# Editing a nanobody against a Roseateles DUF4402 protein

The target was a DUF4402 domain-containing protein from an unclassified Roseateles, possibly just one domain of the full protein. Its modelled site spanned strands and loops, mixing hydrophobic, polar and charged side chains.

Target sequence: MSPSSWPSTEARRRRIFRLAFPLFLLLAFSPSGGQSISSSINMSFGSFSAGGGGTISLTAGGARTKTGGVLLTSQGALPAAAQFTLSGTPSANVVISLPLDGTTQLDDGSGHFMALNSFVSSPGPVGTLSGGGTLMLSVGATLTVGNLQAPGSYSGFFTVTINYE

Starting nanobody: EVQLVESGGGLVQAGGSLGLSCSASGLLFSYDLFGWYRQAPGKQREFVARIFNPGNTDYADTVKGRFTISRDNAKNTVYLQMNSLKPEDTAVYYCSSLNPQNNRYWGQGTLVTVSS

The predicted pose of the binder on its target:
């Protein structure tokens, strides 16, 4: 925080956001046995200032763009797409289902929220496990930042569902 | 019922160390995000540290390098090791969990007082 937005010195009230990492993938799969999915990298939008509000979009490759008055910073945490490792039937096709808009938000633990929408993945919407039975899945999304968004560290969960085709 | 119970708070001199524990029950410990927050008198509660599964951590700038969060999935317990304590660290420390449905739970808090 440098929240230290409480002290009387005005410099410590600067609105500098650090985005908390969305966490865990709930494993969901068709009943075939032998499948697993694990999170290897949590999604991060890096550091930014709310400015006049807007959005931050993160591609499945991890590239960050913005709209509106949001100010992206190069200091602090680095942005990253979420990465998951799938294990299952070698060479099988899987259908990748991402959260619908309006179902995911991040919270700072103090009653403030930012919506997370427009999820994208690579591969998607269908992927193919390797001959060794693995697949790397990368997931990005778009974060909505409010005008006057409270500074803090925001976190939350989103769900990726994997089914054999 | 989810229950989070903090322990380990107390009085310590500046420069000292203190370890906090948070026992969790009524939840699927391995999947939840855990964190520590603190509230000094007259101030709003602020983020201190959080720990993800499989173990990645995030810290407030004011505590980086001094505090370490950890988890023991076998004991359903989250820890906060606080070193090089300062009077500014005086606060009630709260354990928090966030489950995969994005429901957040809080413990009752444990008081840490750092005397100069």
């Amino acid at each position: 925080m440098s929240p230290s937005s409480w002290p009387s010195t005005e410099a410590r009230r600067r609105r500098i956001f650090r985005l908390a990492f969305p966490l865990f993938l709930l494993l969901a799969f068709s009943p075939s046995g032998g499948q697993s999915i694990s999170s290897s990298i949590n999604m991060s939008f890096g550091s930014f200032s709310a400015g006049g509000g807007g959005t931050i979009s993160l591609t499945a490759g991890g590239a960050r763009t913005k709209t509106g008055g949001v100010l992206l910073t190069s200091q602090g945490a680095l942005p990253a797409a979420a990465q998951f490792t799938l294990s299952g039937t070698p060479s099988a096709n899987v259908v990748i289902s991402l959260p619908l808009d309006g179902t995911t938000q991040l919270d700072d633990g103090s009653g403030h929220f930012m919506a997370l929408n427009s999820f994208v993945s690579s591969p998607g919407p269908v992927g193919t496990l390797s001959g060794g039975g693995t697949l790397m899945l990368s997931v990005g999304a778009t974060l909505t930042v409010g005008n006057l968004q409270a500074p803090g560290s925001y976190s939350g969960f989103f769900t990726v569902t994997i089914n054999y085709e | 019922e989810v229950q989070l119970v903090e322990s380990g708070g107390g009085l310590v001199q500046a420069g000292g160390s203190l370890g906090l524990s948070c026992s969790a029950s009524g939840l699927l410990f391995s999947y939840d995000l855990f964190g520590w927050y603190r509230q000094a008198p007259g101030k709003q509660r602020e983020f201190v540290a959080r720990i993800f599964n499989p173990g990645n951590t995030d810290y407030a700038d004011t505590v980086k390098g001094r505090f370490t969060i950890s988890r023991d999935n076998a004991k359903n317990t989250v820890y906060l090791q606080m070193n090089s304590l300062k009077p500014e660290d005086t606060a009630v420390y709260y354990c928090s969990s966030l489950n995969p449905q994005n429901n957040r739970y809080w413990g009752q808090g444990t008081l840490v007082t750092v005397s100069s």

Residues are numbered sequentially along each chain, not by an antibody scheme. All structures and binding outcomes were computed predictions, and none was measured.

Initially, the nanobody's Leu33, Leu98, Pro100 and Asn102 gathered around target Phe157. Its Arg104 formed a salt bridge with target Asp107, while framework residues Tyr37 and Trp106 lay against target Gly109. Each design edited the best nanobody so far, called the parent sequence, and was compared with it.

## Design 1

Changing phenylalanine 34 to methionine in CDR1 improved predicted binding. Neither side chain held a steady target contact, so the effect was probably indirect. The pose shifted: Asn56 and Arg104 gained hydrogen bonds to target Asn42 and Ser155, respectively, while Arg50 lost its bond to that serine. The edit was carried forward.

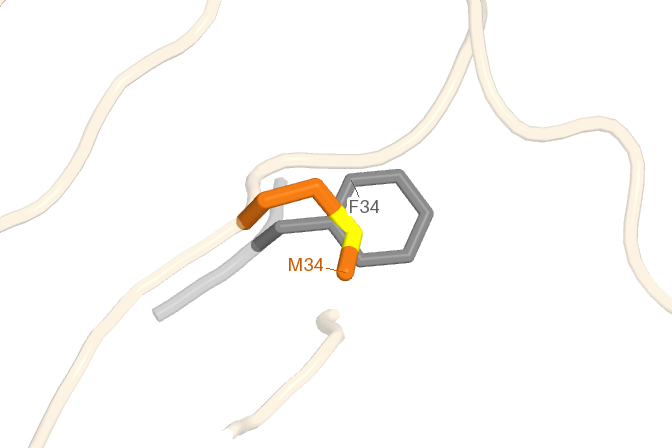
Phenylalanine 34 to methionine, with the old side chain gray and the new orange; target residues, otherwise blue, are too distant to appear. In every panel, a dashed line is a polar contact in that particular model; the text counts only contacts that most of the models share.

## Design 2

With phenylalanine 52 to tyrosine in CDR2 and proline 100 to isoleucine in CDR3, computed binding went down. Position 52 moved from target Leu23 to Pro22, and position 100 from target Leu25 to Leu26 and Phe157. Arg50 regained its hydrogen bond to target Ser155, but Asn56 lost its bond to target Asn42, perhaps a poor exchange. Neither edit was kept.

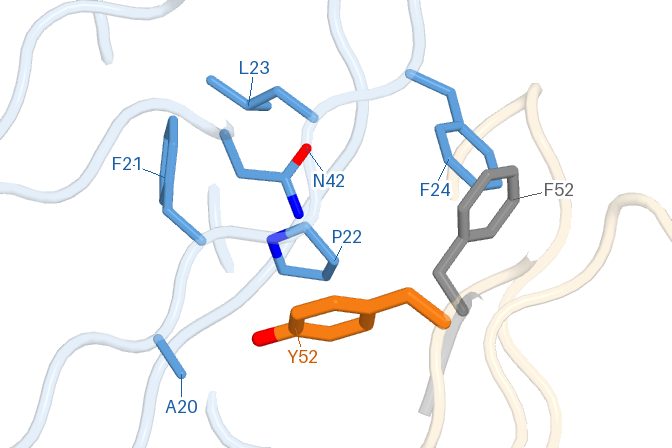
Phenylalanine 52 to tyrosine, near target Pro22, Leu23 and Asn42.

## Design 3

Two CDR3 edits, leucine 98 to tyrosine and arginine 104 to lysine, greatly reduced predicted binding. Leu98 had rested against target Phe157, and Arg104 had engaged target Asp107, Gly109 and Ser155. The variant could not be placed reliably and was dropped; either edit might have been responsible.

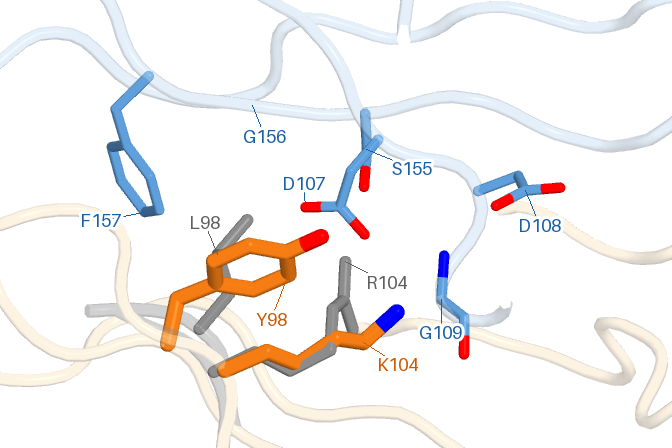
Leucine 98 to tyrosine and arginine 104 to lysine, overlaid on the parent pose near target Asp107 and Phe157.

## Design 4

Editing leucine 33 to arginine in CDR1 sent computed binding sharply down. The leucine had touched target Pro22 and Phe157, whose nonpolar rings would probably compensate poorly for burying a charge. No dependable pose emerged, and the parent sequence stood.

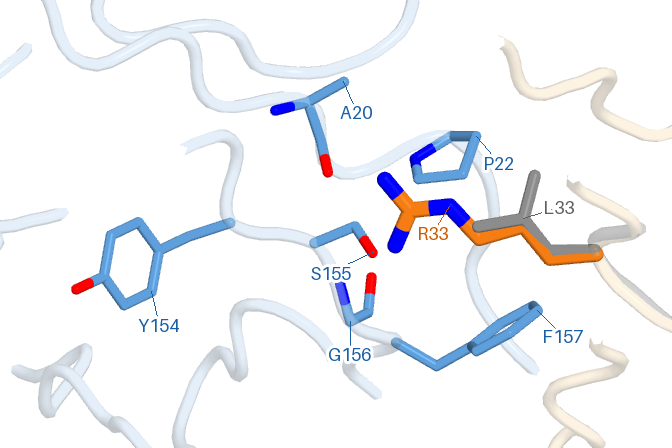
Leucine 33 to arginine, overlaid on the parent pose near target Pro22 and Phe157.

## Design 5

Phenylalanine 52 to leucine, paired with asparagine 102 to aspartate in CDR3, strongly reduced predicted binding. Phe52 had contacted target Leu23, while Asn102 had lain against target Phe157 and hydrogen-bonded to its backbone. Aspartate lacks asparagine's side-chain hydrogen-bond donor, a possible explanation, although the variant gave no trustworthy pose to check. Both edits were discarded.

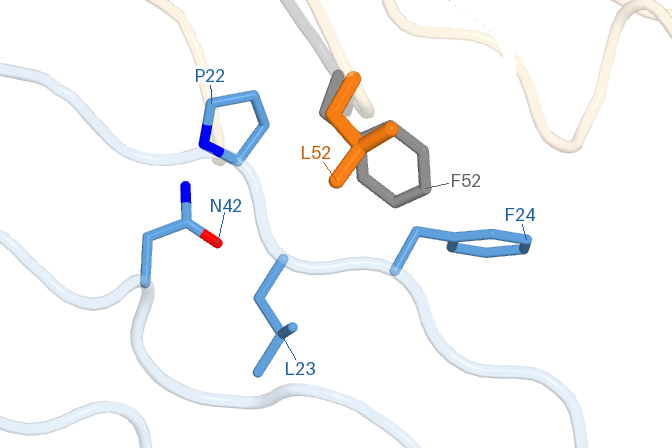
Phenylalanine 52 to leucine, beside target Pro22, Leu23 and Phe24.

## Design 6

On its own, arginine 104 to lysine greatly reduced predicted binding. Lysine preserved the charge, yet the complex became uncertain. Arginine's broad guanidinium group probably reached target Asp107 and Ser155 together in a way that a single amine could not. This rejected edit may have sufficed to explain design 3.

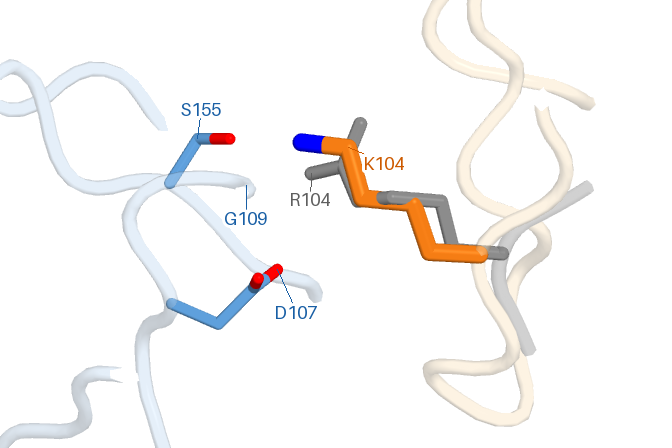
Arginine 104 to lysine, with target Asp107, Gly109 and Ser155.

## Design 7

Combining leucine 33 to tryptophan, phenylalanine 52 to tyrosine and proline 100 to isoleucine reduced predicted binding. In a shifted pose, Trp33 and Tyr52 met target Phe21 instead of Pro22 and Leu23, and Ile100 added a contact with target Phe157. Asn56 and Arg104 lost their hydrogen bonds to target Asn42 and Ser155, though Arg50 bonded to that serine again. The new contacts apparently did not repay the losses, and the parent sequence remained.

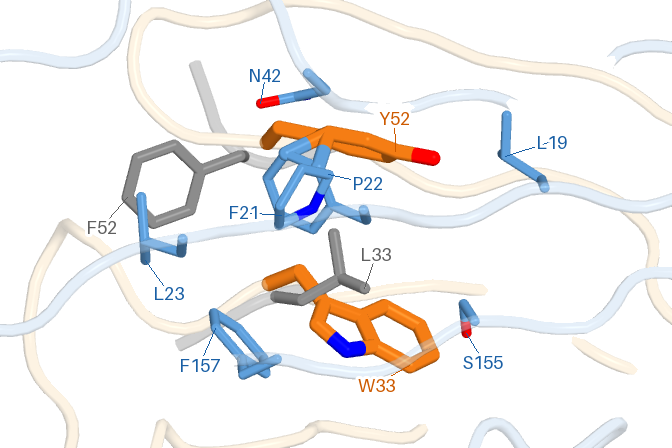
Leucine 33 to tryptophan and phenylalanine 52 to tyrosine, near target Phe21, Asn42 and Phe157.

## Design 8

After tyrosine 31 to histidine in CDR1 and asparagine 99 to histidine in CDR3, computed binding went far down. Both original residues had only grazed target Phe157, so the contacts did not explain why a credible pose disappeared. The edits were set aside.

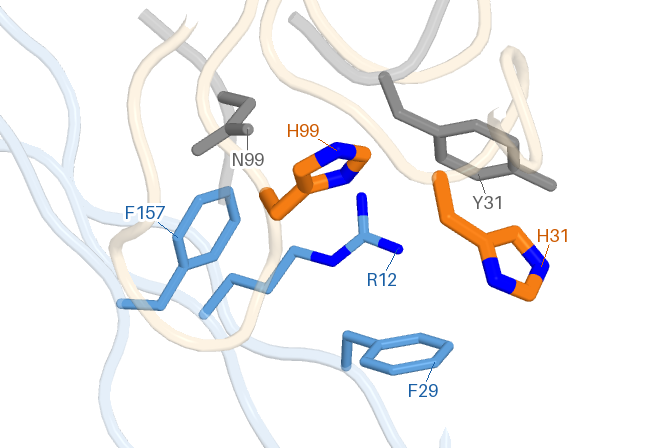
Tyrosine 31 to histidine and asparagine 99 to histidine, with target Arg12, Phe29 and Phe157.

## Design 9

Leucine 33 to isoleucine, tyrosine 59 to glutamate in CDR2 and arginine 104 to lysine together reduced predicted binding severely. Leu33 had touched target Pro22 and Phe157, whereas Tyr59 had no lasting contact. The variant lacked a reliable pose and was dropped. Because Lys104 alone had caused a large loss, it revealed little about the other edits.

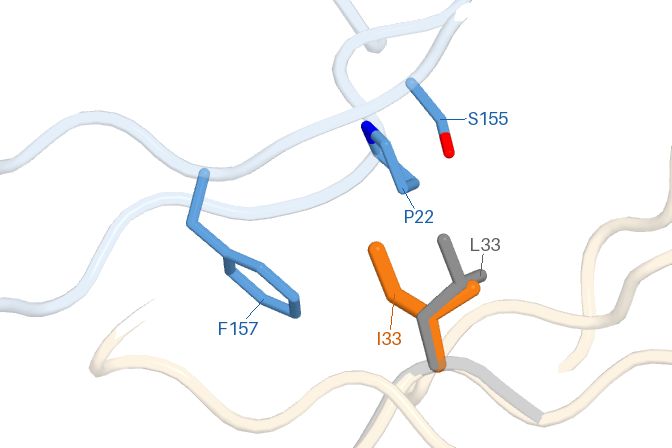
Leucine 33 to isoleucine, overlaid on the parent pose near target Pro22, Ser155 and Phe157.

## Design 10

Changing arginine 104 to tyrosine reduced predicted binding. The ring lay against target Asp107 and Gly109, which may explain why it cost less than lysine, but the salt bridge and the hydrogen bond to target Ser155 were gone. Tyr37 also left target Gly109. New contacts from the nanobody's Arg50, Asp58 and Leu98 apparently did not compensate, and arginine stayed.

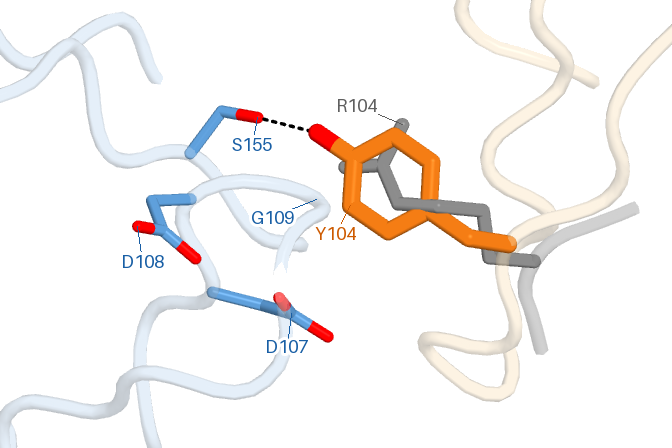
Arginine 104 to tyrosine, beside target Asp107, Gly109 and Ser155.

## Design 11

In CDR2, arginine 50 to isoleucine and aspartate 58 to tyrosine drove computed binding steeply down. Arg50 had hydrogen-bonded to target Ser153 and leaned on Ser155, while Asp58 had merely brushed target Ala20. Isoleucine's side chain cannot make that bond, a plausible cause, but neither edit was isolated and the pose was unresolved. Neither was retained.

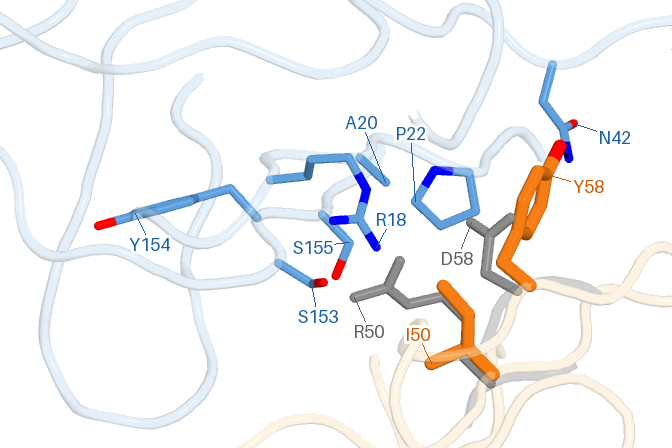
Arginine 50 to isoleucine and aspartate 58 to tyrosine, near target Ala20, Ser153 and Ser155.

## Design 12

The CDR3 edits asparagine 99 to isoleucine, glutamine 101 to asparagine and asparagine 102 to histidine greatly reduced predicted binding. Of the original residues, only Asn102 had substantial target contact, at Phe157. As in design 5, replacing it coincided with an uncertain pose, suggesting that its backbone hydrogen bond to the target mattered. The parent sequence was kept.

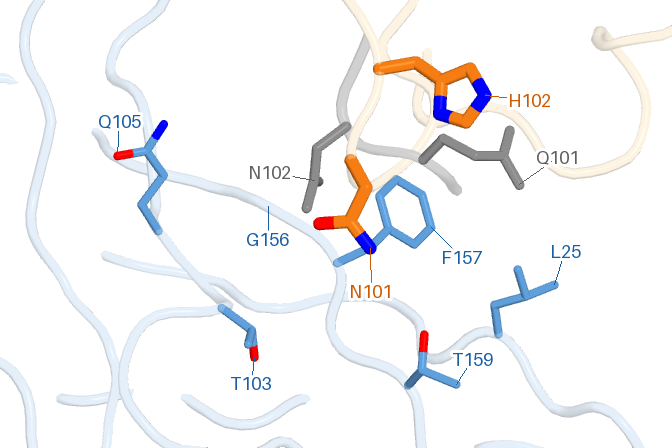
Asparagine 102 to histidine and glutamine 101 to asparagine, overlaid on the parent pose near target Gly156 and Phe157.

## Design 13

With tyrosine 31 to leucine and phenylalanine 52 to leucine, computed binding went up. Position 31 exchanged a glancing contact with target Phe157 for packing against target Phe24. Position 52 moved from target Leu23 to Pro22 and Phe157. The leucines may have fitted this hydrophobic patch better, though neither could be credited alone. Both were carried forward, and the result cast further suspicion on the nanobody's Asp102 in design 5.

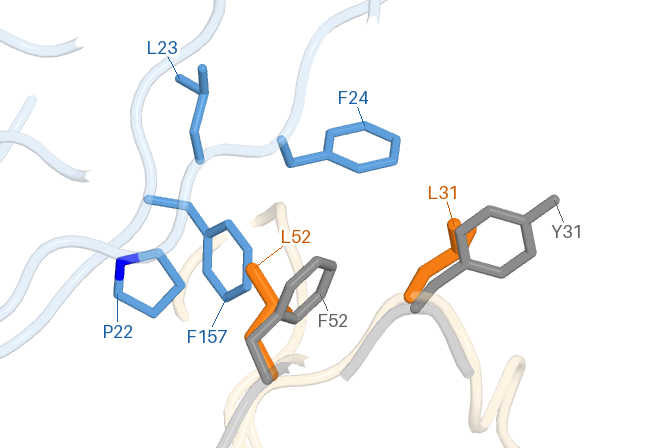
Tyrosine 31 to leucine and phenylalanine 52 to leucine, with target Pro22, Leu23, Phe24 and Phe157.

## Design 14

Editing leucine 33 to tyrosine sharply reduced predicted binding. Leu33 had shared target Pro22 and Phe157 with the nanobody's Leu52, and a larger, hydroxyl-bearing ring may have fitted poorly there. No convincing pose was found, and leucine remained.

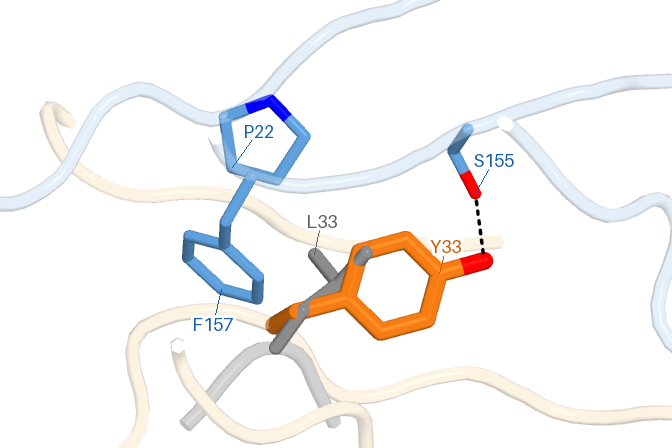
Leucine 33 to tyrosine, beside target Pro22, Ser155 and Phe157.

## Design 15

Leucine 28 to aspartate and aspartate 32 to methionine in CDR1, with asparagine 103 to arginine in CDR3, improved predicted binding. Of the old residues, only Asp32 had even skimmed the target, at Phe157, and none of the new ones touched it consistently. The contacts therefore left the gain unexplained. All three edits entered the parent sequence.

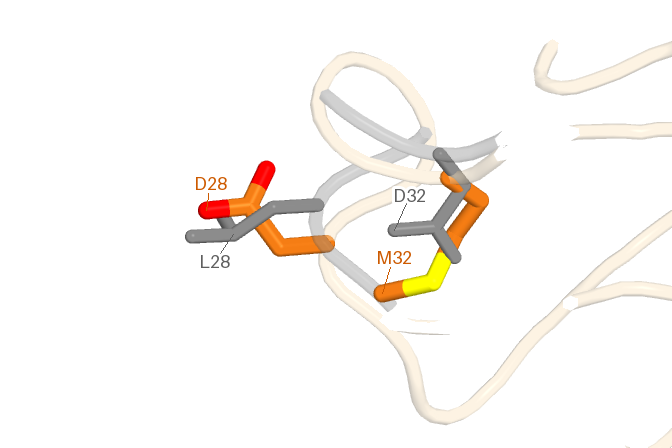
Aspartate 32 to methionine and leucine 28 to aspartate, with no target residue close enough to draw.

## Design 16

Under leucine 31 to phenylalanine, leucine 33 to arginine and leucine 52 to valine, computed binding went far down. Leu31 had by then only brushed target Phe157, but Leu33 and Leu52 both sat against target Pro22 and Phe157. Arg33 had already been damaging alone, making it the likeliest reason that no reliable pose emerged. The edits were rejected.

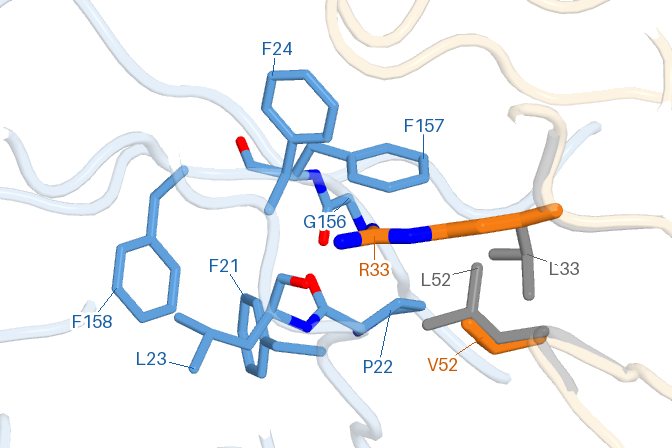
Leucine 33 to arginine and leucine 52 to valine, overlaid on the parent pose near target Pro22 and Phe157.

## What the target wants from a binder

Design 15 was the best overall, carrying Asp28, Leu31, Met32, Met34, Leu52 and Arg103. Its predicted binding was greatly improved over the start, although confidence in the modelled interface was moderate.

Final nanobody: EVQLVESGGGLVQAGGSLGLSCSASGLDFSLMLMGWYRQAPGKQREFVARILNPGNTDYADTVKGRFTISRDNAKNTVYLQMNSLKPEDTAVYYCSSLNPQNRRYWGQGTLVTVSS

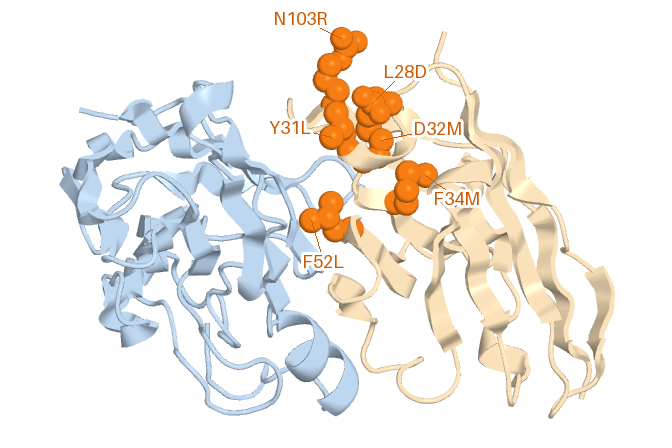
The final complex, with the target pale blue, the nanobody pale orange and side chains that differ from the start as orange spheres.

The predictions favored aliphatic packing around target Pro22 and Phe157: Leu33 and Leu52 touched both, and Leu98 touched the latter. Nearby, the nanobody's Pro100 met target Phe24. The favored polar contacts joined Arg104 to target Asp107 and Ser155, Asn102 to the backbone of target Phe157, Arg50 to target Ser153, and Asn56 to target Asn42. Framework contacts, including Tyr37 and Trp106 on target Gly109 and Asp61 with target Arg18, were never tested by edits.

The clearest changes to avoid were arginine or tyrosine at nanobody position 33 and lysine or tyrosine at 104. Replacing Arg50, Leu98, Pro100 or Asn102 was also disfavored, though only in combination with other edits. Overall, the predictions favored preserving this core while adjusting its hydrophobic edge and loop positions outside direct contact.